An arginine on a strand near the C-terminus of our target, the sulfurtransferase complex subunit TusD, sits where several binder side chains meet. The site extends from that strand to a neighboring helix, and our 74-residue minibinder covers it with two helices and a loop.

Here is the target: MKVLVIVNHAPWGGTLGLTALRLSRAMAADGLQLAAVFFREEGVYQCQPGRTSDAGTPDLATAWGELARECGVPLLLCSSASQRRLPSPPANDFREAGLAEVFELMEGCDRVVSF

And here is the starting binder: SRLIEPNAELAKYLVKILVEDMKAAGATSEEAIEEVADEILDLVSPPDGRRLTEEERAELRAIVKEMLREALAQ

Backbone model:
């Protein structure tokens, strides 16, 4: 089973980003194929270190980067959301992607899950 | 359509994750199970934007609630 994970929510103000990370780790550990994690809207803030506001929660940007390096999972930021919301292009393990690339990935997936 | 099997497979991962949180919070009532089941159903939508029929959603909801009950009983 091949899965695309979409994250719409910021790393603060709730647990959806952490749940998305935990789901992605669990699926990768079971050998399911993650096509990518795609960050949209406020989800583009997930790429920023130090933005997790909840006590006891790990730094989500760092944790996403670990997943990407360990399991070969692409971390994709919506180009328009990234350019509108972020002060500079992403550094480290995240990169911008356009709709054409994302649609191509979705065509190859059995499921999409959105946070 | 055949949407139930793939959604139930994804739901298993979410059940395991969220049951850990439910146990840590002491949130093991039937009301908590219903709330968490609805949260899981909202996350496992079909990729083409098609909404589950009322019948499909009800079937998946029953499956997810039973998974939550079983995991909480352990």

All structures and binding changes here are a computational model's predictions, not experimental observations. Every substitution is in the binder, and each candidate is built on the current lead and compared with it.

## Candidate 1: N7T

We begin in helix 1, where N7 hydrogen-bonds to that arginine, target R111. In this model, N7T appears to leave the binder no better or worse at binding. Threonine makes the hydrogen bond too, which probably explains the tie. We keep the starting design.

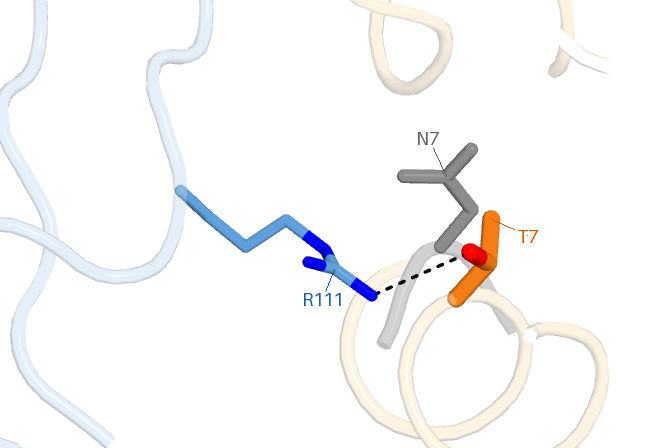
N7T beside target R111, with the old side chain in gray, the new one in orange and the target in blue. Here and below, any dashes link polar atoms that lie close in one sampled model; some don't hold up in repeat predictions, and the text doesn't count them.

## Candidate 2: P6E+S45H

P6 in helix 1 rests against target R111, while S45 in the loop grazes target V112. The double substitution boosts predicted affinity.

E6 forms a salt bridge with target R111 and contacts target M1, despite lying near the negative charge of target D110. H45 and L43 gain backbone-to-backbone hydrogen bonds with target V112 and S114, respectively. Either the charge pairing or the backbone pairing could be responsible. Both substitutions go forward.

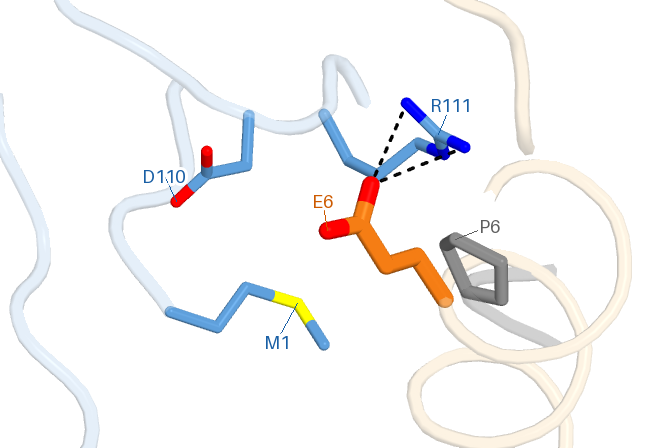
P6E with target M1, D110 and R111.

## Candidate 3: N7W+Y13W

N7 bonds to target R111. Further along helix 1, Y13 nestles among target L23, A26, M27, D30 and L32, hydrogen-bonding to D30. Predicted binding with N7W+Y13W worsens sharply.

The model cannot place this binder reliably. Tryptophan may be too bulky at either position, and we drop the pair.

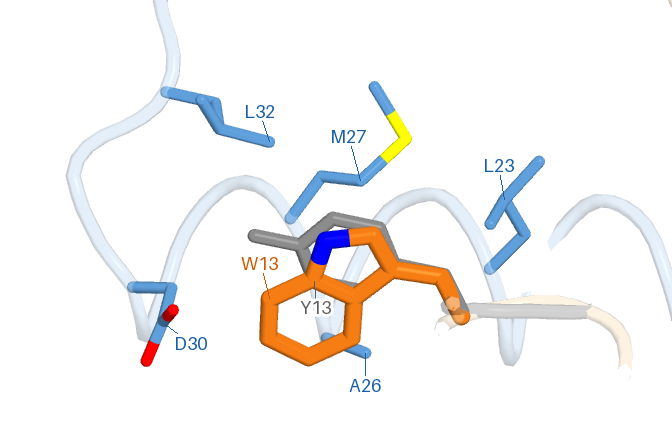
Y13W with target L23, A26, M27, D30 and L32.

## Candidate 4: R2W

R2, just ahead of helix 1, brushes target D110 and R111. Relative to the current lead, computed binding with R2W deteriorates. Tryptophan retains only a glancing contact with target R111, so the cost may be a lost attraction to the acidic D110. Arginine stays.

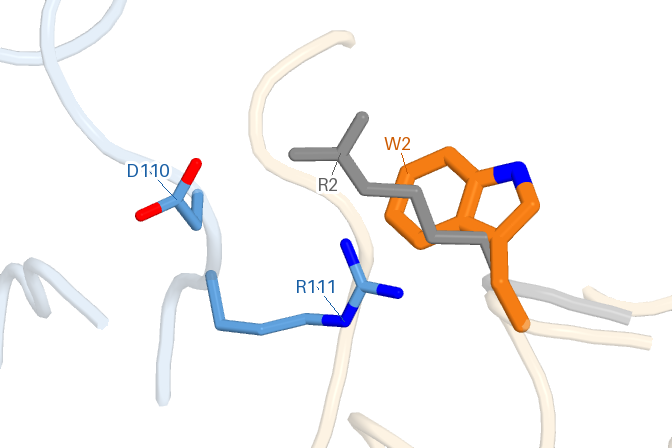
R2W with target D110 and R111.

## Candidate 5: E6Y+I17E

E6 touches target M1 and pairs with target R111. I17, also in helix 1, lies against target R22 and L23, with a backbone hydrogen bond to R22. This variant's predicted binding is far weaker than the current lead's.

No dependable complex emerges. Removing a salt bridge and putting a charge against a leucine are both plausible causes, and we keep neither substitution.

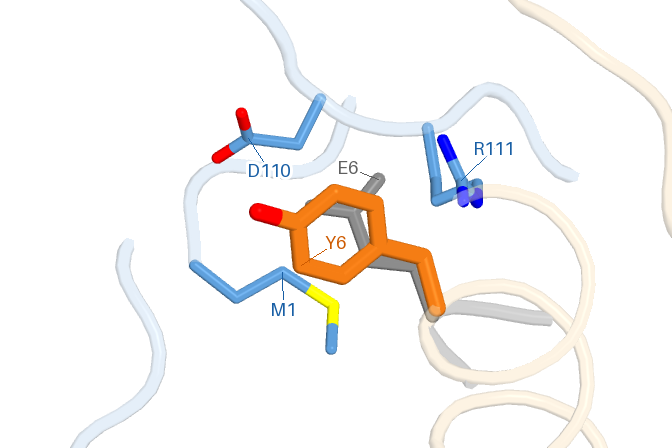
E6Y with target M1, D110 and R111.

## Candidate 6: L43A

L43 in helix 2 leans on target F115 and shares a backbone hydrogen bond with target S114. In this model, L43A appears to leave the binder better at binding.

Alanine preserves both interactions. Binder H45 gains contact with target V113 and E6 is no longer close to target D110, although L3 and N7 each give up an interaction with target R111. Perhaps the smaller side chain lets the binder settle against the strand. L43A joins the current lead.

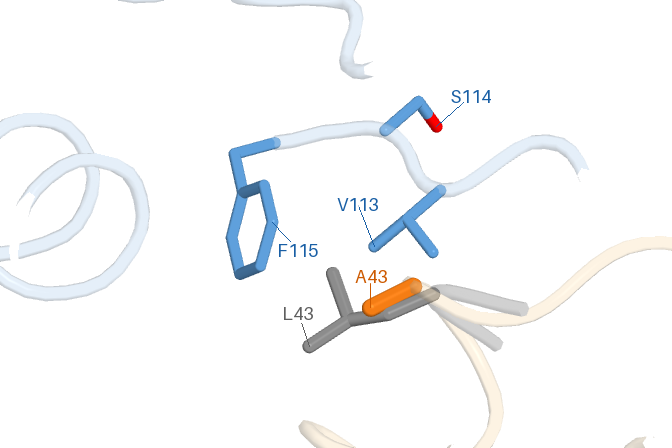
L43A with target V113, S114 and F115.

## Candidate 7: Y13H

We return to Y13, which spans the target patch from L23 to L32. The Y13H substitution severely compromises predicted affinity.

Histidine still hydrogen-bonds to target D30, but loses the packing against D30 and L32, and binder N7 loses its bond to target R111. The hydrogen bond alone seems insufficient without tyrosine's larger, less polar ring. We keep tyrosine.

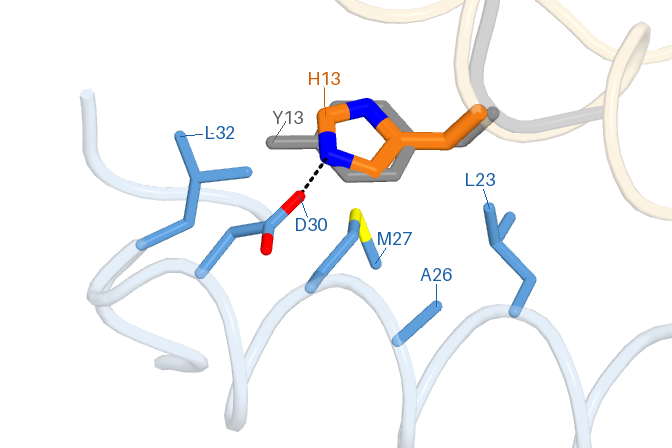
Y13H with target L23, A26, M27, D30 and L32.

## Candidate 8: Y13A

Now alanine replaces the same tyrosine, with its ring on that patch and its bond to target D30. Modelled binding with Y13A worsens greatly. The binder has no trustworthy placement, plausibly because a methyl group can neither cover the patch nor make the bond. Tyrosine stays again.

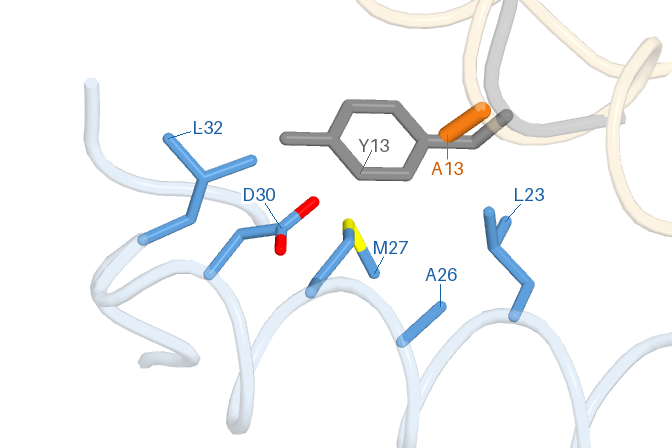
Y13A with target L23, A26, M27, D30 and L32.

## Candidate 9: E9Q+E39D

E9 in helix 1 skims target M1, and E39 in helix 2 just reaches target L16. For this pair, predicted binding deteriorates relative to the current lead.

Q9 settles against target M1 and L10 gains target V3, but D39 has no lasting contact and H45 loses target V113. These mixed changes do not identify a cause. We set both substitutions aside.

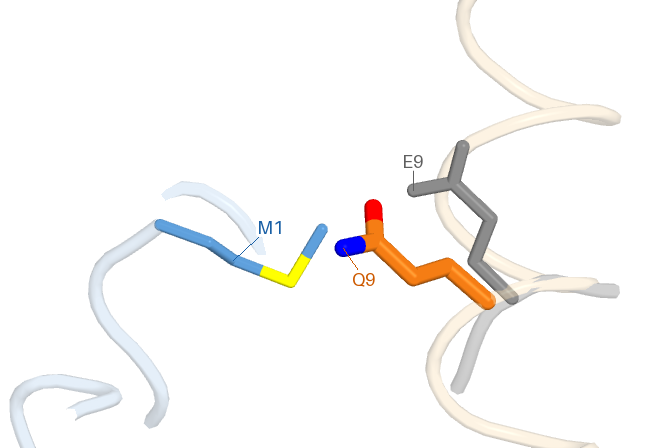
E9Q with target M1.

## Candidate 10: H45W

H45 in the loop pairs backbones with target V112, lies against V112 and V113, and hydrogen-bonds to target S114. The H45W variant's computed binding is weaker than the current lead's.

Tryptophan only grazes target V112 and S114. Its larger ring probably keeps the loop from approaching closely enough to bond with the strand. Histidine remains.

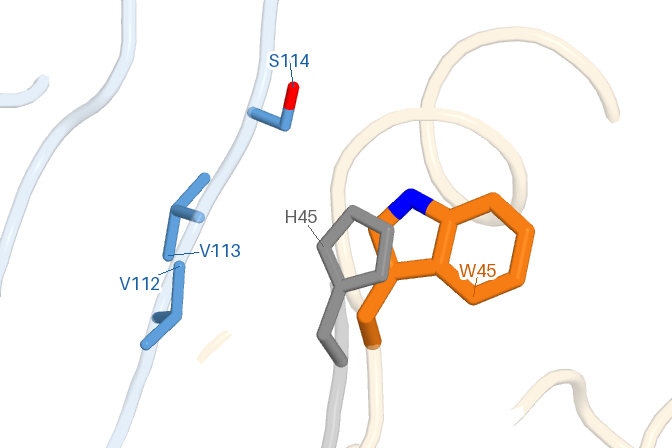
H45W with target V112, V113 and S114.

## Candidate 11: L3Y

L3, at the start of helix 1, lightly touches target R111. In this model, L3Y appears to leave the binder far worse at binding.

Tyrosine finds no stable partner, and binder H45 loses its packing against target V112 and V113. That suggests an indirect shift, though the contacts hardly explain so large a loss. We keep leucine.

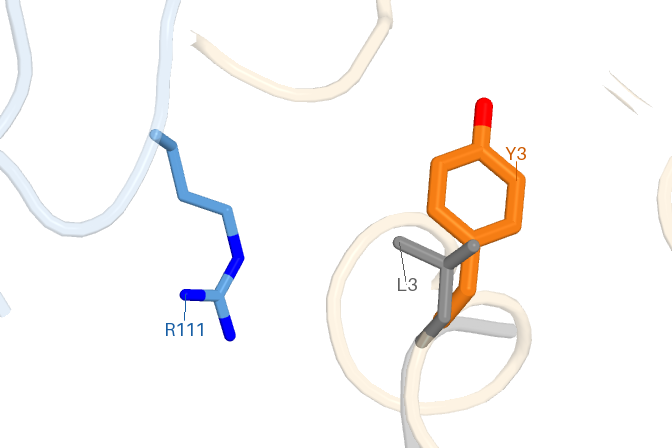
L3Y with target R111.

## Candidate 12: I17Q

I17, which sits against target R22 and L23, now changes alone. The I17Q substitution badly compromises predicted affinity.

The model finds no convincing arrangement. Since glutamine is uncharged, the likely problem is the loss of a branched hydrophobic side chain, which also fits the candidate containing I17E. Isoleucine stays.

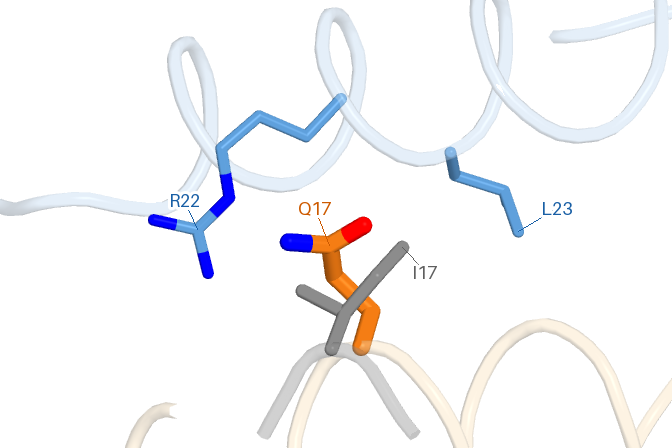
I17Q with target R22 and L23.

## Candidate 13: E9R+V44I

E9 makes slight contact with target M1, as the loop's V44 does with target V112. Predicted binding with E9R+V44I improves.

R9 lies against target M1, L10 gains target V3, and I44 brushes target R111 and V112. Meanwhile, binder A43, H45 and P47 each lose a contact with the strand. The gains at M1 and V3 also appeared with E9Q+E39D, so they cannot alone explain the result. We carry both substitutions forward without crediting either.

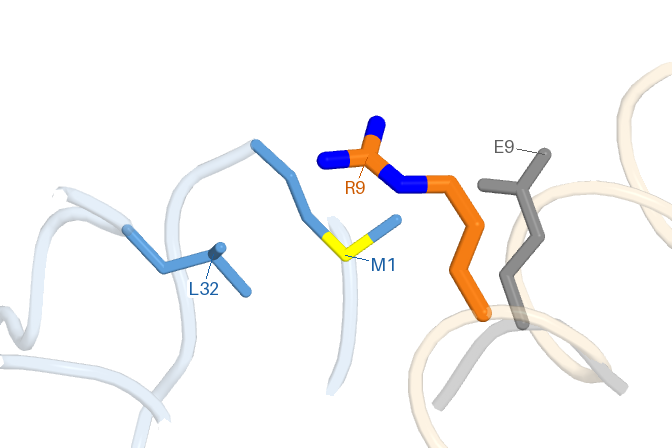
E9R with target M1 and L32.

## Candidate 14: P46S

P46 in the loop just reaches target R111. Relative to the current lead, modelled binding with P46S improves.

Serine itself only skims target R111 and V112. However, A43 regains target F115 and H45 packs against target S114, while L10 loses target V3 and P47 loses target D110. Releasing proline's backbone constraint may help its neighbors fit the strand. We adopt P46S.

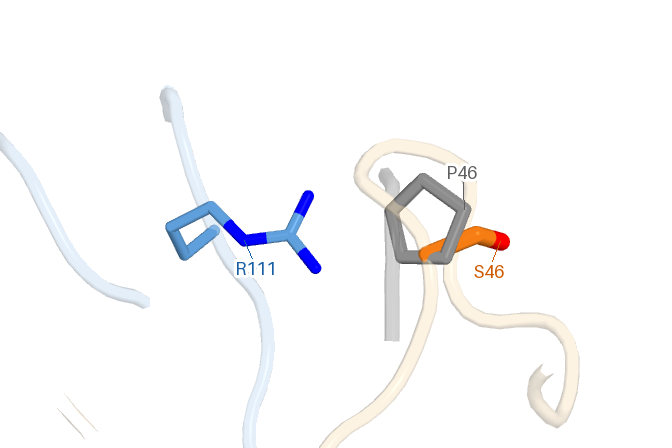
P46S with target R111.

## Candidate 15: N7E+D48L

N7 hydrogen-bonds to target R111, and D48 in the loop grazes target M106. This variant's predicted binding is much weaker than the current lead's.

E7 gains a salt bridge to target R111, and L48 contacts target M106 and E107. Yet A43 and H45 lose packing along the strand, and binder R50 approaches the like charge of target R111. Those costs may outweigh the local gains. Neither substitution is kept.

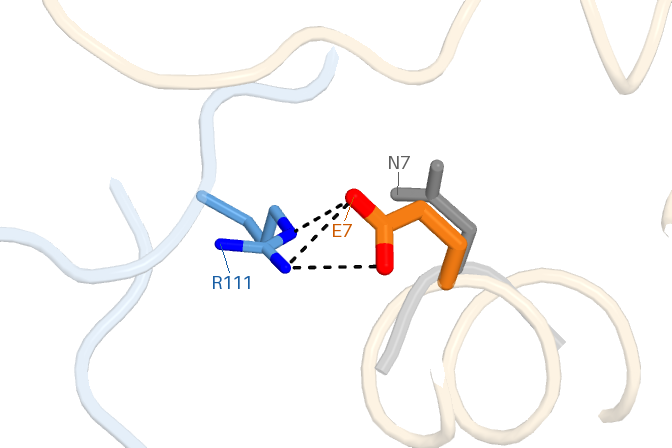
N7E with target R111.

## Candidate 16: I44Q+G49Y

In the loop, I44 lightly touches target R111, V112 and V113, and G49 brushes target M106 and V112. In this model, I44Q+G49Y appears to leave the binder far worse at binding.

Y49 rests on target M106, Q44 only grazes target V112, and H45 loses its packing there. Losing either glycine's flexibility or isoleucine's hydrophobic bulk could reshape the loop. The current lead stands.

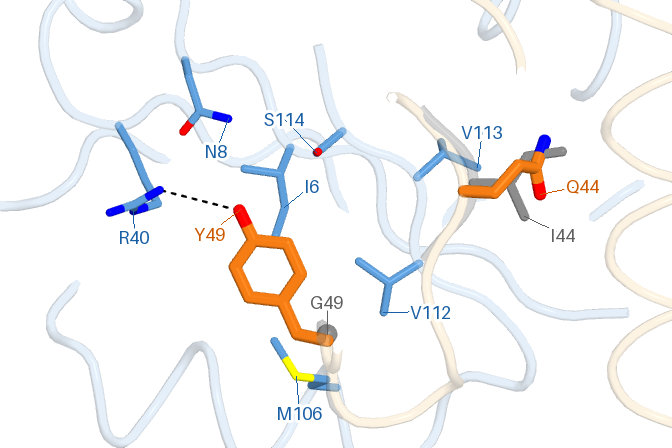
G49Y and I44Q with target I6, N8, R40, M106, V112, V113 and S114.

## The resulting design

Candidate 14 is the best overall, carrying P6E+E9R+L43A+V44I+S45H+P46S, and its predicted binding is far better than the starting binder's.

Here is its sequence: SRLIEENARLAKYLVKILVEDMKAAGATSEEAIEEVADEILDAIHSPDGRRLTEEERAELRAIVKEMLREALAQ

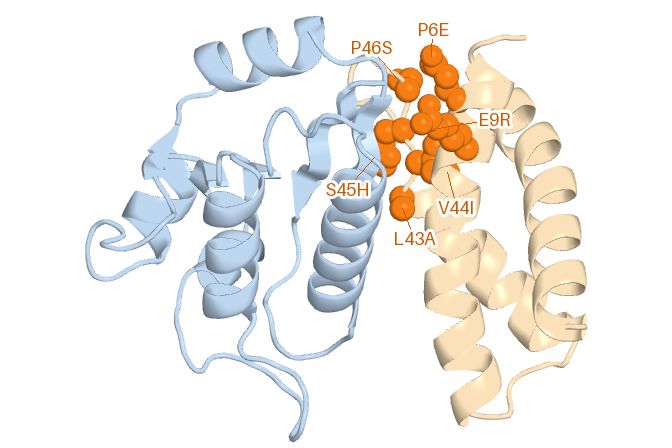
The final complex, with the target in pale blue, the binder in pale orange and side chains that differ from the start as orange spheres.

So what does TusD want? Along binder helix 1, the predictions favor tyrosine at 13, covering a hydrophobic patch while bonding to target D30, and a hydrophobic side chain at 17. Binder E20 and D21 form salt bridges with target R22, and L10 and L14 add packing, though none of these is varied. Near target R111, the model favors arginine at 2, leucine at 3 and a small hydrogen-bonding residue at 7.

Along the target strand, the predictions favor close backbone pairing, with alanine at 43, histidine at 45 and serine at 46. Glutamate at 6, arginine at 9 and isoleucine at 44 belong to favorable pairs, but their separate contributions are unknown.

The predictions argue against shrinking position 13, making 17 polar, or placing large aromatic rings at 2, 3 or 45. They also caution against gaining a local contact at the expense of the loop's fit to the strand.